# A minibinder against ribosomal protein bS6

A strand glutamate, its charge set among largely hydrophobic neighbours, distinguished the site studied on the small ribosomal subunit protein bS6 from Marispirochaeta. Every structure and binding outcome described here was computed rather than measured.

Target sequence: MRRDNLREYEFTVIFRPEDDAYKNGYENLKKLMEKYGFTSSRDEDMGVRDLAYPIKKTERGHYRYMEISASPEKVADIDKELKLVQDVLKFLFVRKES

Starting minibinder, 88 residues: MKVLLKLFDKNGKLKKKVIIEVEKEEFRNAFFLVLLALPKEIVELEKKEDIEGYSRKIKREDGSEAFLLRFLNKKGELKFSIIIEPAN

Computed backbone of the complex, before any changes:
Amino acid sequence: MRRDNLREYEFTVIFRPEDDAYKNGYENLKKLMEKYGFTSSRDEDMGVRDLAYPIKKTERGHYRYMEISASPEKVADIDKELKLVQDVLKFLFVRKES
Amino acid sequence: MKVLLKLFDKNGKLKKKVIIEVEKEEFRNAFFLVLLALPKEIVELEKKEDIEGYSRKIKREDGSEAFLLRFLNKKGELKFSIIIEPAN
């Protein structure tokens, strides 16, 4: 019997702010989430914001926030792939400790 | 609302305080608040090593809620922590 090792995560991602780049980045993120079977309970578009510290020479970013359920192994896998998505400026999965 | 973020080093020493203003509904998004207020600290830590983040709700003595975030390396060693709480 296989036992799922699911944990709850906060996930914040900052995309490039240009409309086409944001849409491409978010579409790539959605494809990766589907590939690894991530389930989200919340997915909020937090909008374009000024960055208090430039990231990849970009001074604004399009923020998106999610609450997700996933195994730590699959989070590690998608983390590696997300680092290759050009239109993603910064992200981190933060594990919720009840 | 105003939110206070306090950054502590691995030894529990207070290193930095930042106050930001956000919508009340945004307070429940702990790491989002960190990226708004303290992005340099996150970016610079990730340049040095892979980190893992953990968040927990804590209850203050007055009954209000706050967040504790801990950032560890892959060996499980604490690099820094952040307390996020409402400010007046």
């Amino acid at each position: 019997m296989r036992r799922d090792n699911l944990r709850e995560y906060e996930f914040t991602v900052i995309f490039r702010p240009e409309d086409d780049a944001y849409k491409n980045g978010y579409e790539n993120l959605k494809k990766l989430m589907e590939k690894y079977g991530f389930t989200s309970s919340r997915d909020e578009d937090m909008g374009v914001r000024d960055l208090a510290y430039p990231i990849k020479k970009t001074e604004r970013g399009h923020y998106r926030y999610m609450e997700i359920s996933a195994s730590p192994e699959k989070v590690a896998d998608i983390d590696k792939e997300l680092k290759l998505v050009q239109d993603v400026l910064k992200f981190l999965f933060v594990r919720k400790e009840s | 609302m105003k939110v206070l973020l306090k950054l502590f080093d691995k030894n529990g020493k207070l290193k930095k305080k930042v106050i930001i203003e956000v919508e009340k509904e945004e307070f429940r998004n702990a790491f989002f608040l960190v990226l708004l207020a303290l992005p340099k600290e996150i970016v610079e830590l990730e340049k040095k090593e892979d980190i893992e983040g953990y968040s927990r709700k804590i209850k203050r003595e007055d009954g209000s809620e706050a967040f504790l975030l801990r950032f560890l390396n892959k060996k499980g060693e604490l690099k820094f922590s952040i307390i996020i709480e409402p400010a007046n």

That glutamate, target Glu10, hydrogen-bonded to the binder's backbone at the start of its helix. The helix lay across the target's strands, while the binder's third strand paired with target Arg95 and Glu97. Each variant introduced substitutions into the baseline, the best binder obtained up to that point, and was compared with it.

## The helix and its flanking loops

The substitution p.Pro39Gly removed a helix proline that rested on Ala52 and Tyr53 in a target loop. Against the target, this variant was predicted to perform worse than the baseline. Glycine only grazed the loop, and binder Glu44 lost its hydrogen bond to target Tyr53, suggesting that proline helped seat the helix in this background.

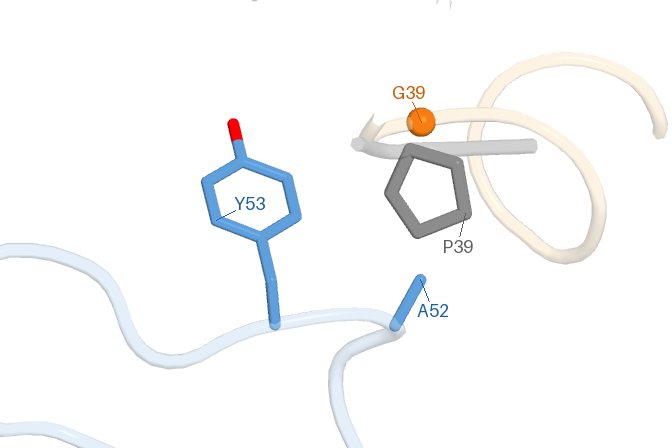
The p.Pro39Gly substitution beside target Ala52 and Tyr53, with the old side chain gray, the new one orange and target residues blue. In every panel, a dashed line is a polar contact in that particular model; the text counts only contacts that most of the models share.

The next variant combined p.Leu35Ile, p.Pro39Lys, p.Asp50Lys and p.Phe71Leu. The original residues had contacted, respectively, target Thr12 and Ile14, Ala52 and Tyr53, Lys83 through a salt bridge, and Leu92. With these substitutions, the computed verdict was severe impairment. No reliable binding arrangement emerged, so the contacts could not identify a cause.

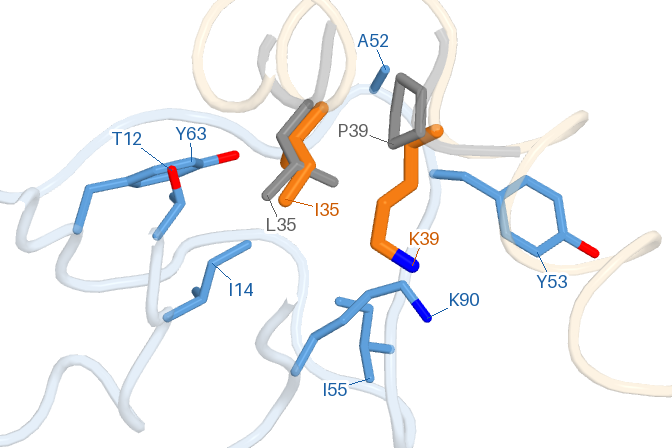
The p.Pro39Lys and p.Leu35Ile substitutions with target Thr12, Ile14, Ala52 and Tyr53.

In a binder loop, p.Ile51Val shortened a side chain that leaned on target Leu92. In comparison to the baseline, the variant showed a predicted loss of affinity. Valine made no lasting target contact, so the missing methyl group may have been needed to reach the leucine in this design.

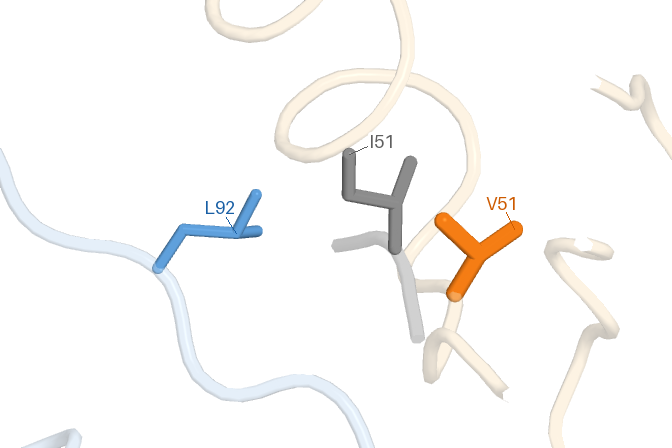
The p.Ile51Val substitution near target Leu92.

The substitutions p.Asn29Phe, p.Phe32Leu, p.Gly53Ala and p.Glu61Pro came together. Asn29 had touched target Tyr65, Phe32 had covered target Met46 and Tyr63, Gly53 had paired with the backbone of target Arg95, and Glu61 had no regular partner. According to the prediction, the combination made the binder worse at holding the target. Phe29 additionally reached target Glu44 and Met46, and Ala53 touched target Val94, but binder Ala30 lost its backbone bond to target Glu10. Extra packing perhaps displaced the helix tip, although no single substitution could be blamed.

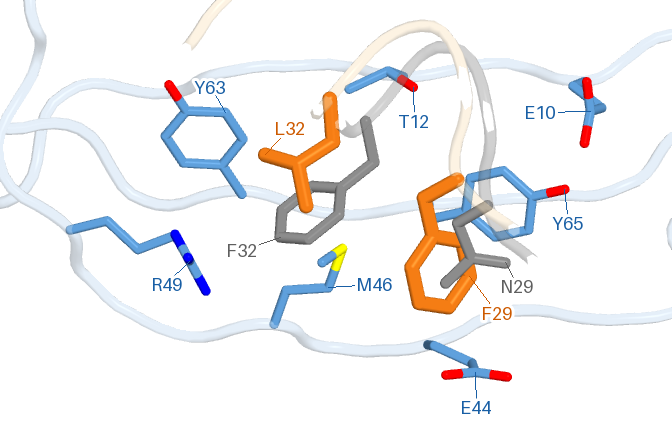
The p.Asn29Phe and p.Phe32Leu substitutions with target Glu44, Met46, Tyr63 and Tyr65.

## The paired strands

With p.Gly53Arg, a long side chain was placed on the strand position bonded to the backbone of target Arg95. The variant showed reduced binding in the prediction. Arginine kept the pairing, lay against target Leu92 and Val94, and bonded to the backbone of target Phe93. However, binder Phe31 left Leu92 and the Ala30 bond disappeared again, suggesting that a side chain here crowded the helix.

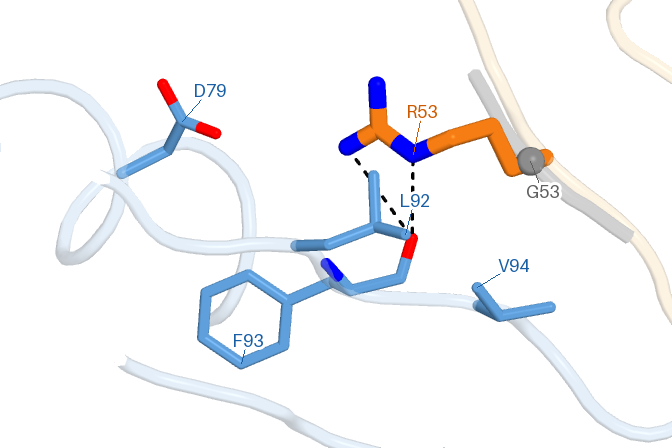
The p.Gly53Arg substitution with target Leu92, Phe93 and Val94.

Further along the strand, p.Ser55Gln replaced a serine that hydrogen-bonded to target Glu10 and paired with target Arg95 and Glu97. The variant was predicted to perform on par with the baseline and was not retained. Glutamine lost the Glu10 bond but preserved the backbone pairing, which was probably the more important contribution.

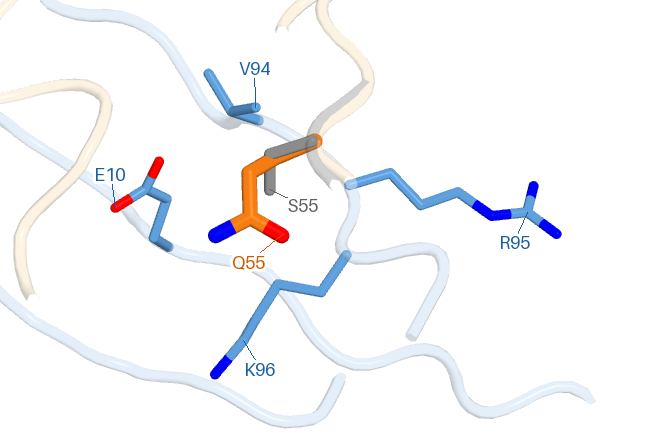
The p.Ser55Gln substitution with target Glu10, Val94, Arg95 and Lys96.

The pair p.Arg56Lys and p.Phe71Tyr altered strand residues lying against target Glu97 and Leu92, respectively. Once both were introduced, the modelled result was a large impairment. Lys56 only brushed target Glu97 and Ser98, and Tyr71 scarcely reached target Val94. Both changes were chemically conservative, yet each gave up a packing contact, and either could have been responsible.

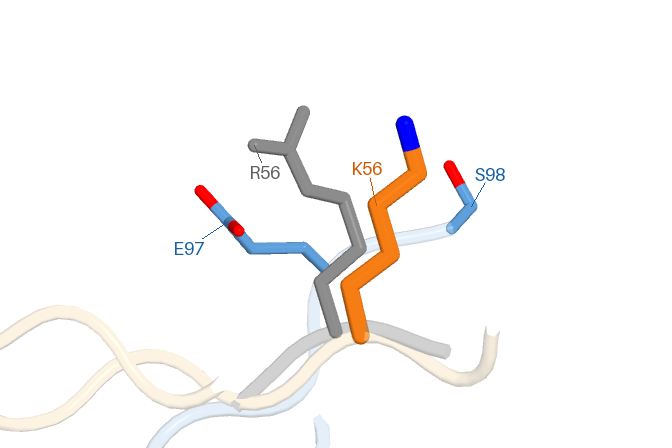
The p.Arg56Lys substitution beside target Glu97 and Ser98.

Another variant carried p.Val43Ile, p.Glu46Gln, p.Ser55Asn and p.Arg56Met. On the helix, Val43 had touched target Tyr53 and Ile55, and Glu46 had formed a salt bridge with target Lys90; on the strand, Ser55 had bonded to target Glu10 and Arg56 had lain on target Glu97. Relative to the baseline, the predicted loss of affinity was large. Ile43 additionally reached Lys90 and Asn55 kept its bonds, but Gln46 offered Lys90 only a hydrogen bond and Met56 hardly met Glu97. Removing complementary charges was a plausible cause, though not an isolated one.

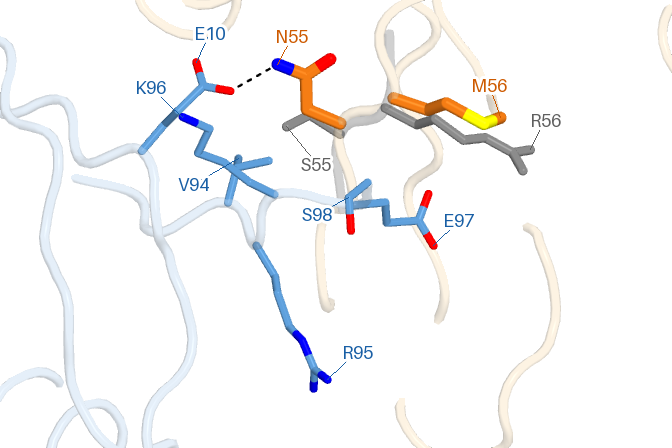
The p.Ser55Asn and p.Arg56Met substitutions with target Glu10, Arg95 and Glu97.

## The first helical turn

Introduced alone, p.Phe32Leu removed the ring spanning target Met46 and Tyr63. The prediction indicated that it made the binder much worse at holding the target. Leucine retained only Tyr63, and binder Ala30 lost its bond to target Glu10. A short, branched side chain apparently covered this broad patch poorly.

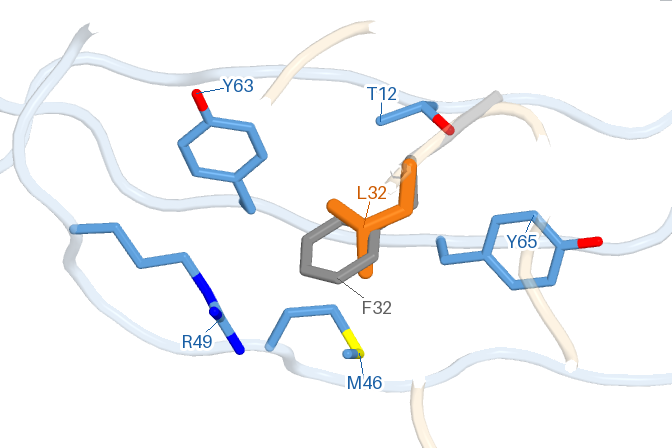
The p.Phe32Leu substitution with target Met46, Tyr63 and Tyr65.

Next door, p.Phe31Met replaced a residue that packed against target Leu92 and Val94 and bonded through its backbone to target Glu10. The variant showed improved predicted binding and became the baseline. Methionine kept those contacts and also lay against Glu10, while binder Phe32 gained a backbone bond to target Thr12. An aliphatic chain probably let the helix settle more comfortably than a rigid ring did.

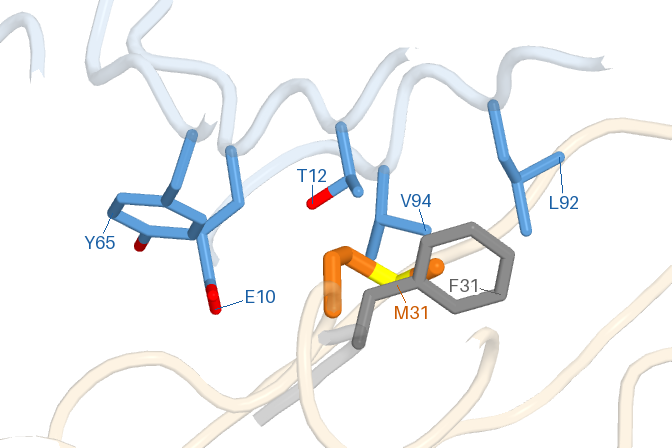
The p.Phe31Met substitution with target Glu10, Thr12, Leu92 and Val94.

## The helix body and adjoining strands

The substitutions p.Pro39Gly and p.Ile51Val were then combined. Pro39 still rested on target Ala52 and Tyr53, whereas Ile51 no longer touched the target consistently. Against the target, the variant was computed to perform worse than the baseline. Gly39 merely grazed Ala52, Val51 stayed out of contact, and binder Val43 left target Ile55. Looser packing against the target loop may have contributed.

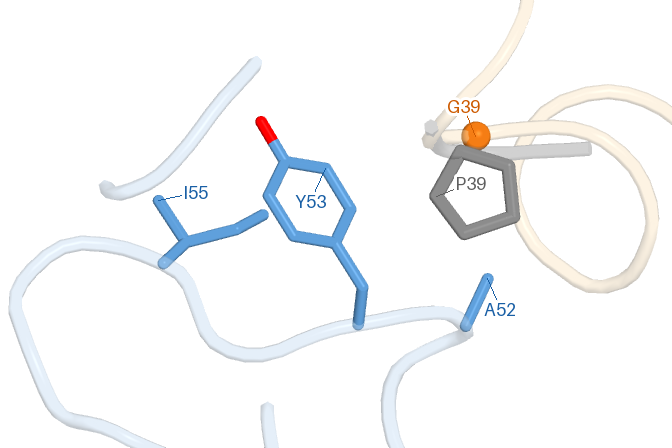
The p.Pro39Gly substitution with target Ala52, Tyr53 and Ile55.

In p.Leu35Met, the affected helix residue sat on target Thr12 and Ile14, with a backbone hydrogen bond involving target Tyr63. On its introduction, the predicted verdict was no change, and the baseline stood. Methionine preserved these contacts and extended to target Lys90 and Leu92, while binder Phe32 lost contact with target Arg49. The site seemed to accept either hydrophobic residue.

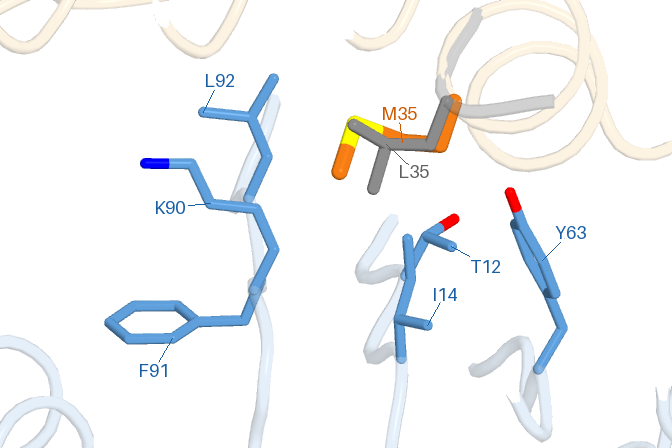
The p.Leu35Met substitution with target Thr12, Ile14, Tyr63, Lys90 and Leu92.

A further variant comprised p.Pro39Glu, p.Val43Asp, p.Tyr54Val and p.Arg56Asn. Pro39 and Val43 had packed against the target loop around Tyr53, Val43 also reaching target Lys90; Tyr54 had covered target Arg95 and Glu97, and Arg56 had shared Glu97. Compared with the baseline, the variant showed lower predicted affinity. Asp43 formed a salt bridge with Lys90 and Asn56 bonded to target Glu97 and Ser98, but Glu39 touched only target Ile55 and Val54 left Arg95. The new polar contacts apparently failed to repay the lost packing.

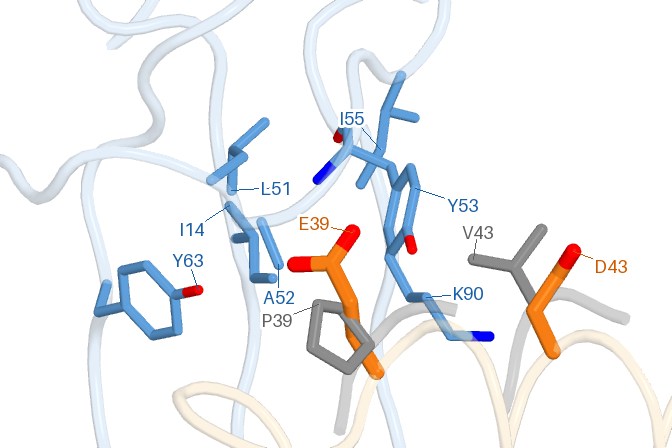
The p.Pro39Glu and p.Val43Asp substitutions with target Ala52, Tyr53, Ile55 and Lys90.

The pair p.Tyr54Glu and p.Leu69Pro replaced the ring over target Arg95 and Glu97 and a fourth-strand leucine that just reached target Val94. According to the prediction, the binder became far worse at holding the target. Glu54 formed a salt bridge with Arg95 but sat near the like charge of Glu97, and Pro69 made no persistent contact. Repulsion, or distortion of the binder's sheet by proline, could have explained the result.

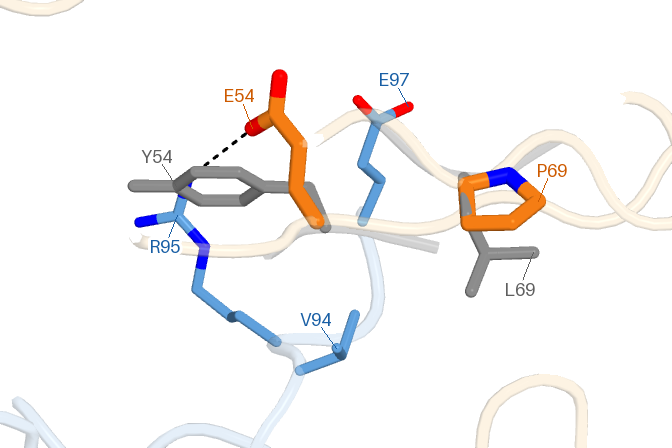
The p.Tyr54Glu and p.Leu69Pro substitutions with target Val94, Arg95 and Glu97.

The substitutions p.Leu35Met, p.Pro39Gly, p.Val43Ala and p.Ile84Val were applied together. Leu35 had engaged target Thr12, Ile14 and Tyr63; Pro39, target Ala52 and Tyr53; and Val43, target Tyr53, Ile55 and Lys90. Ile84 had no regular target contact. The variant showed improved binding in the prediction, and all four were carried forward. Met35 packed against Thr12, Ile14 and target Leu92, Gly39 skimmed the loop, Ala43 kept only Tyr53, and Val84 stayed clear. These contacts did not readily explain the gain. Since p.Pro39Gly alone had been unfavorable and p.Leu35Met neutral, their effects probably depended on context.

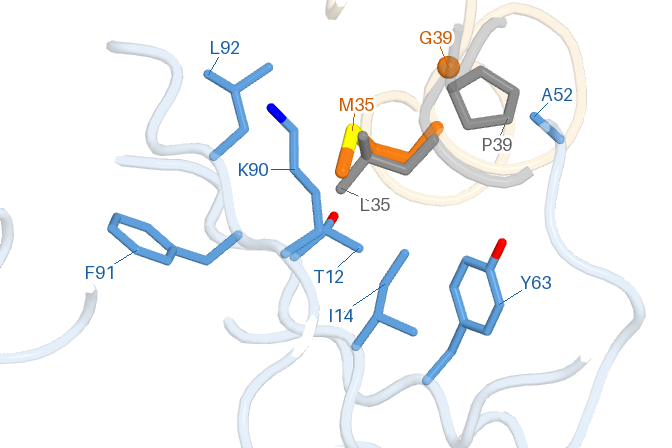
The p.Leu35Met and p.Pro39Gly substitutions with target Thr12, Ile14, Ala52 and Leu92.

## The entry to the helix

In the loop preceding the helix, p.Arg28Gln and p.Asn29Lys were paired. Arg28 had formed a salt bridge with target Glu44 while lying near the like-charged target Arg42; Asn29 had hydrogen-bonded to both and touched target Tyr65. The variant was expected to perform on par with the baseline, which was kept. Gln28 largely withdrew, and Lys29 took over both the salt bridge and the proximity to Arg42. Moving the charge seemingly preserved the same balance of attraction and repulsion.

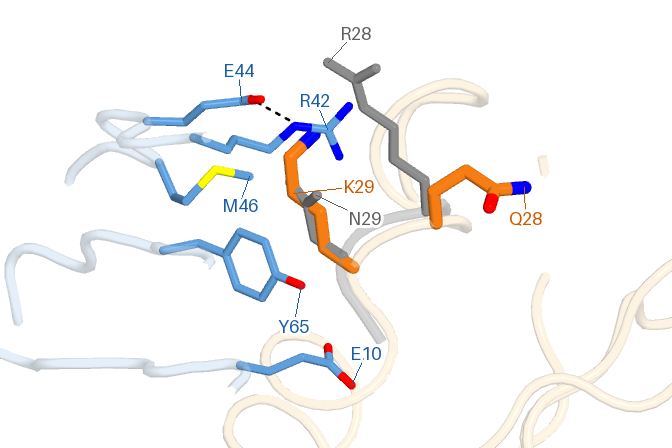
The p.Asn29Lys and p.Arg28Gln substitutions with target Arg42, Glu44, Met46 and Tyr65.

The substitution p.Phe32Met replaced a residue now covering target Met46, Tyr63 and Tyr65, with a backbone bond to target Thr12. With it introduced, the computed verdict was no change, and phenylalanine stayed. Methionine covered the same patch and touched Thr12, though without the bond. Together with the leucine result, this suggested that reach mattered more than aromaticity.

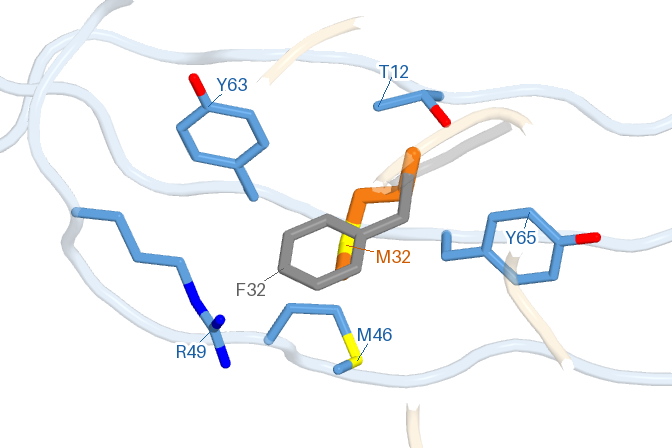
The p.Phe32Met substitution with target Thr12, Met46, Tyr63 and Tyr65.

The substitutions p.Glu23Pro and p.Met31Leu altered a loop residue with no consistent target contact and the helix residue lying on target Glu10, Leu92 and Val94. In comparison to the baseline, the variant showed a predicted gain in affinity and was adopted. Leu31 kept methionine's contacts and added target Phe11 and Thr12, while Pro23 remained off the interface. Leucine may have fitted more snugly, or proline may have stiffened the loop; their contributions were not separated.

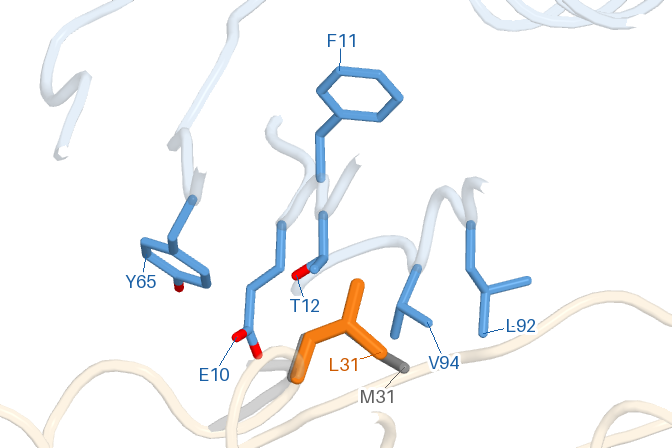
The p.Met31Leu substitution with target Glu10, Phe11, Thr12, Leu92 and Val94.

## The interface as a whole

The best design carried p.Glu23Pro, p.Phe31Leu, p.Leu35Met, p.Pro39Gly, p.Val43Ala and p.Ile84Val. It was predicted to bind far better than the starting design, with a confidently modelled interface.

Final sequence: MKVLLKLFDKNGKLKKKVIIEVPKEEFRNALFLVMLALGKEIAELEKKEDIEGYSRKIKREDGSEAFLLRFLNKKGELKFSIIVEPAN

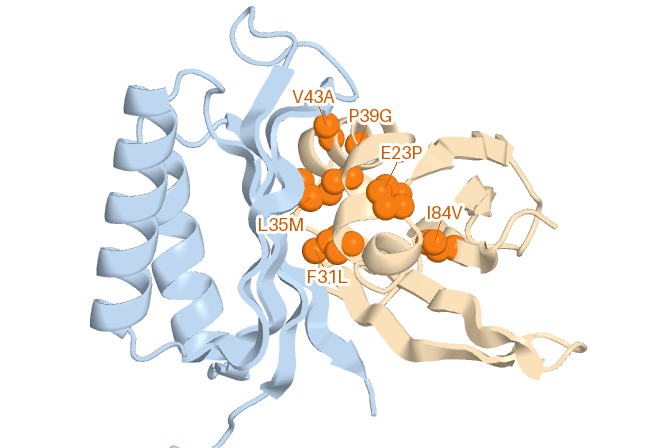
The final complex, with the target pale blue, the binder pale orange and side chains differing from the start as orange spheres.

The predictions favored a helix whose first turn bonded through its backbone to target Glu10 and Thr12. Binder position 31 suited an aliphatic residue over target Leu92 and Val94, position 32 needed the reach of phenylalanine or methionine across target Met46, Tyr63 and Tyr65, and position 35 accepted leucine or methionine over target Thr12 and Ile14. Small residues at 39 and 43 were favored only within a combination.

The predictions also favored backbone pairing with target Arg95 and Glu97, with glycine at binder position 53 and serine or glutamine at 55. Binder Glu46, facing target Lys90, was best retained, as were binder Tyr54, Arg56 and Phe71, although these were only ever changed alongside other residues. The features to avoid were leucine at 32, bulk at 53, valine at 51 and, more tentatively, proline within the sheet or new charges bought at the expense of packing.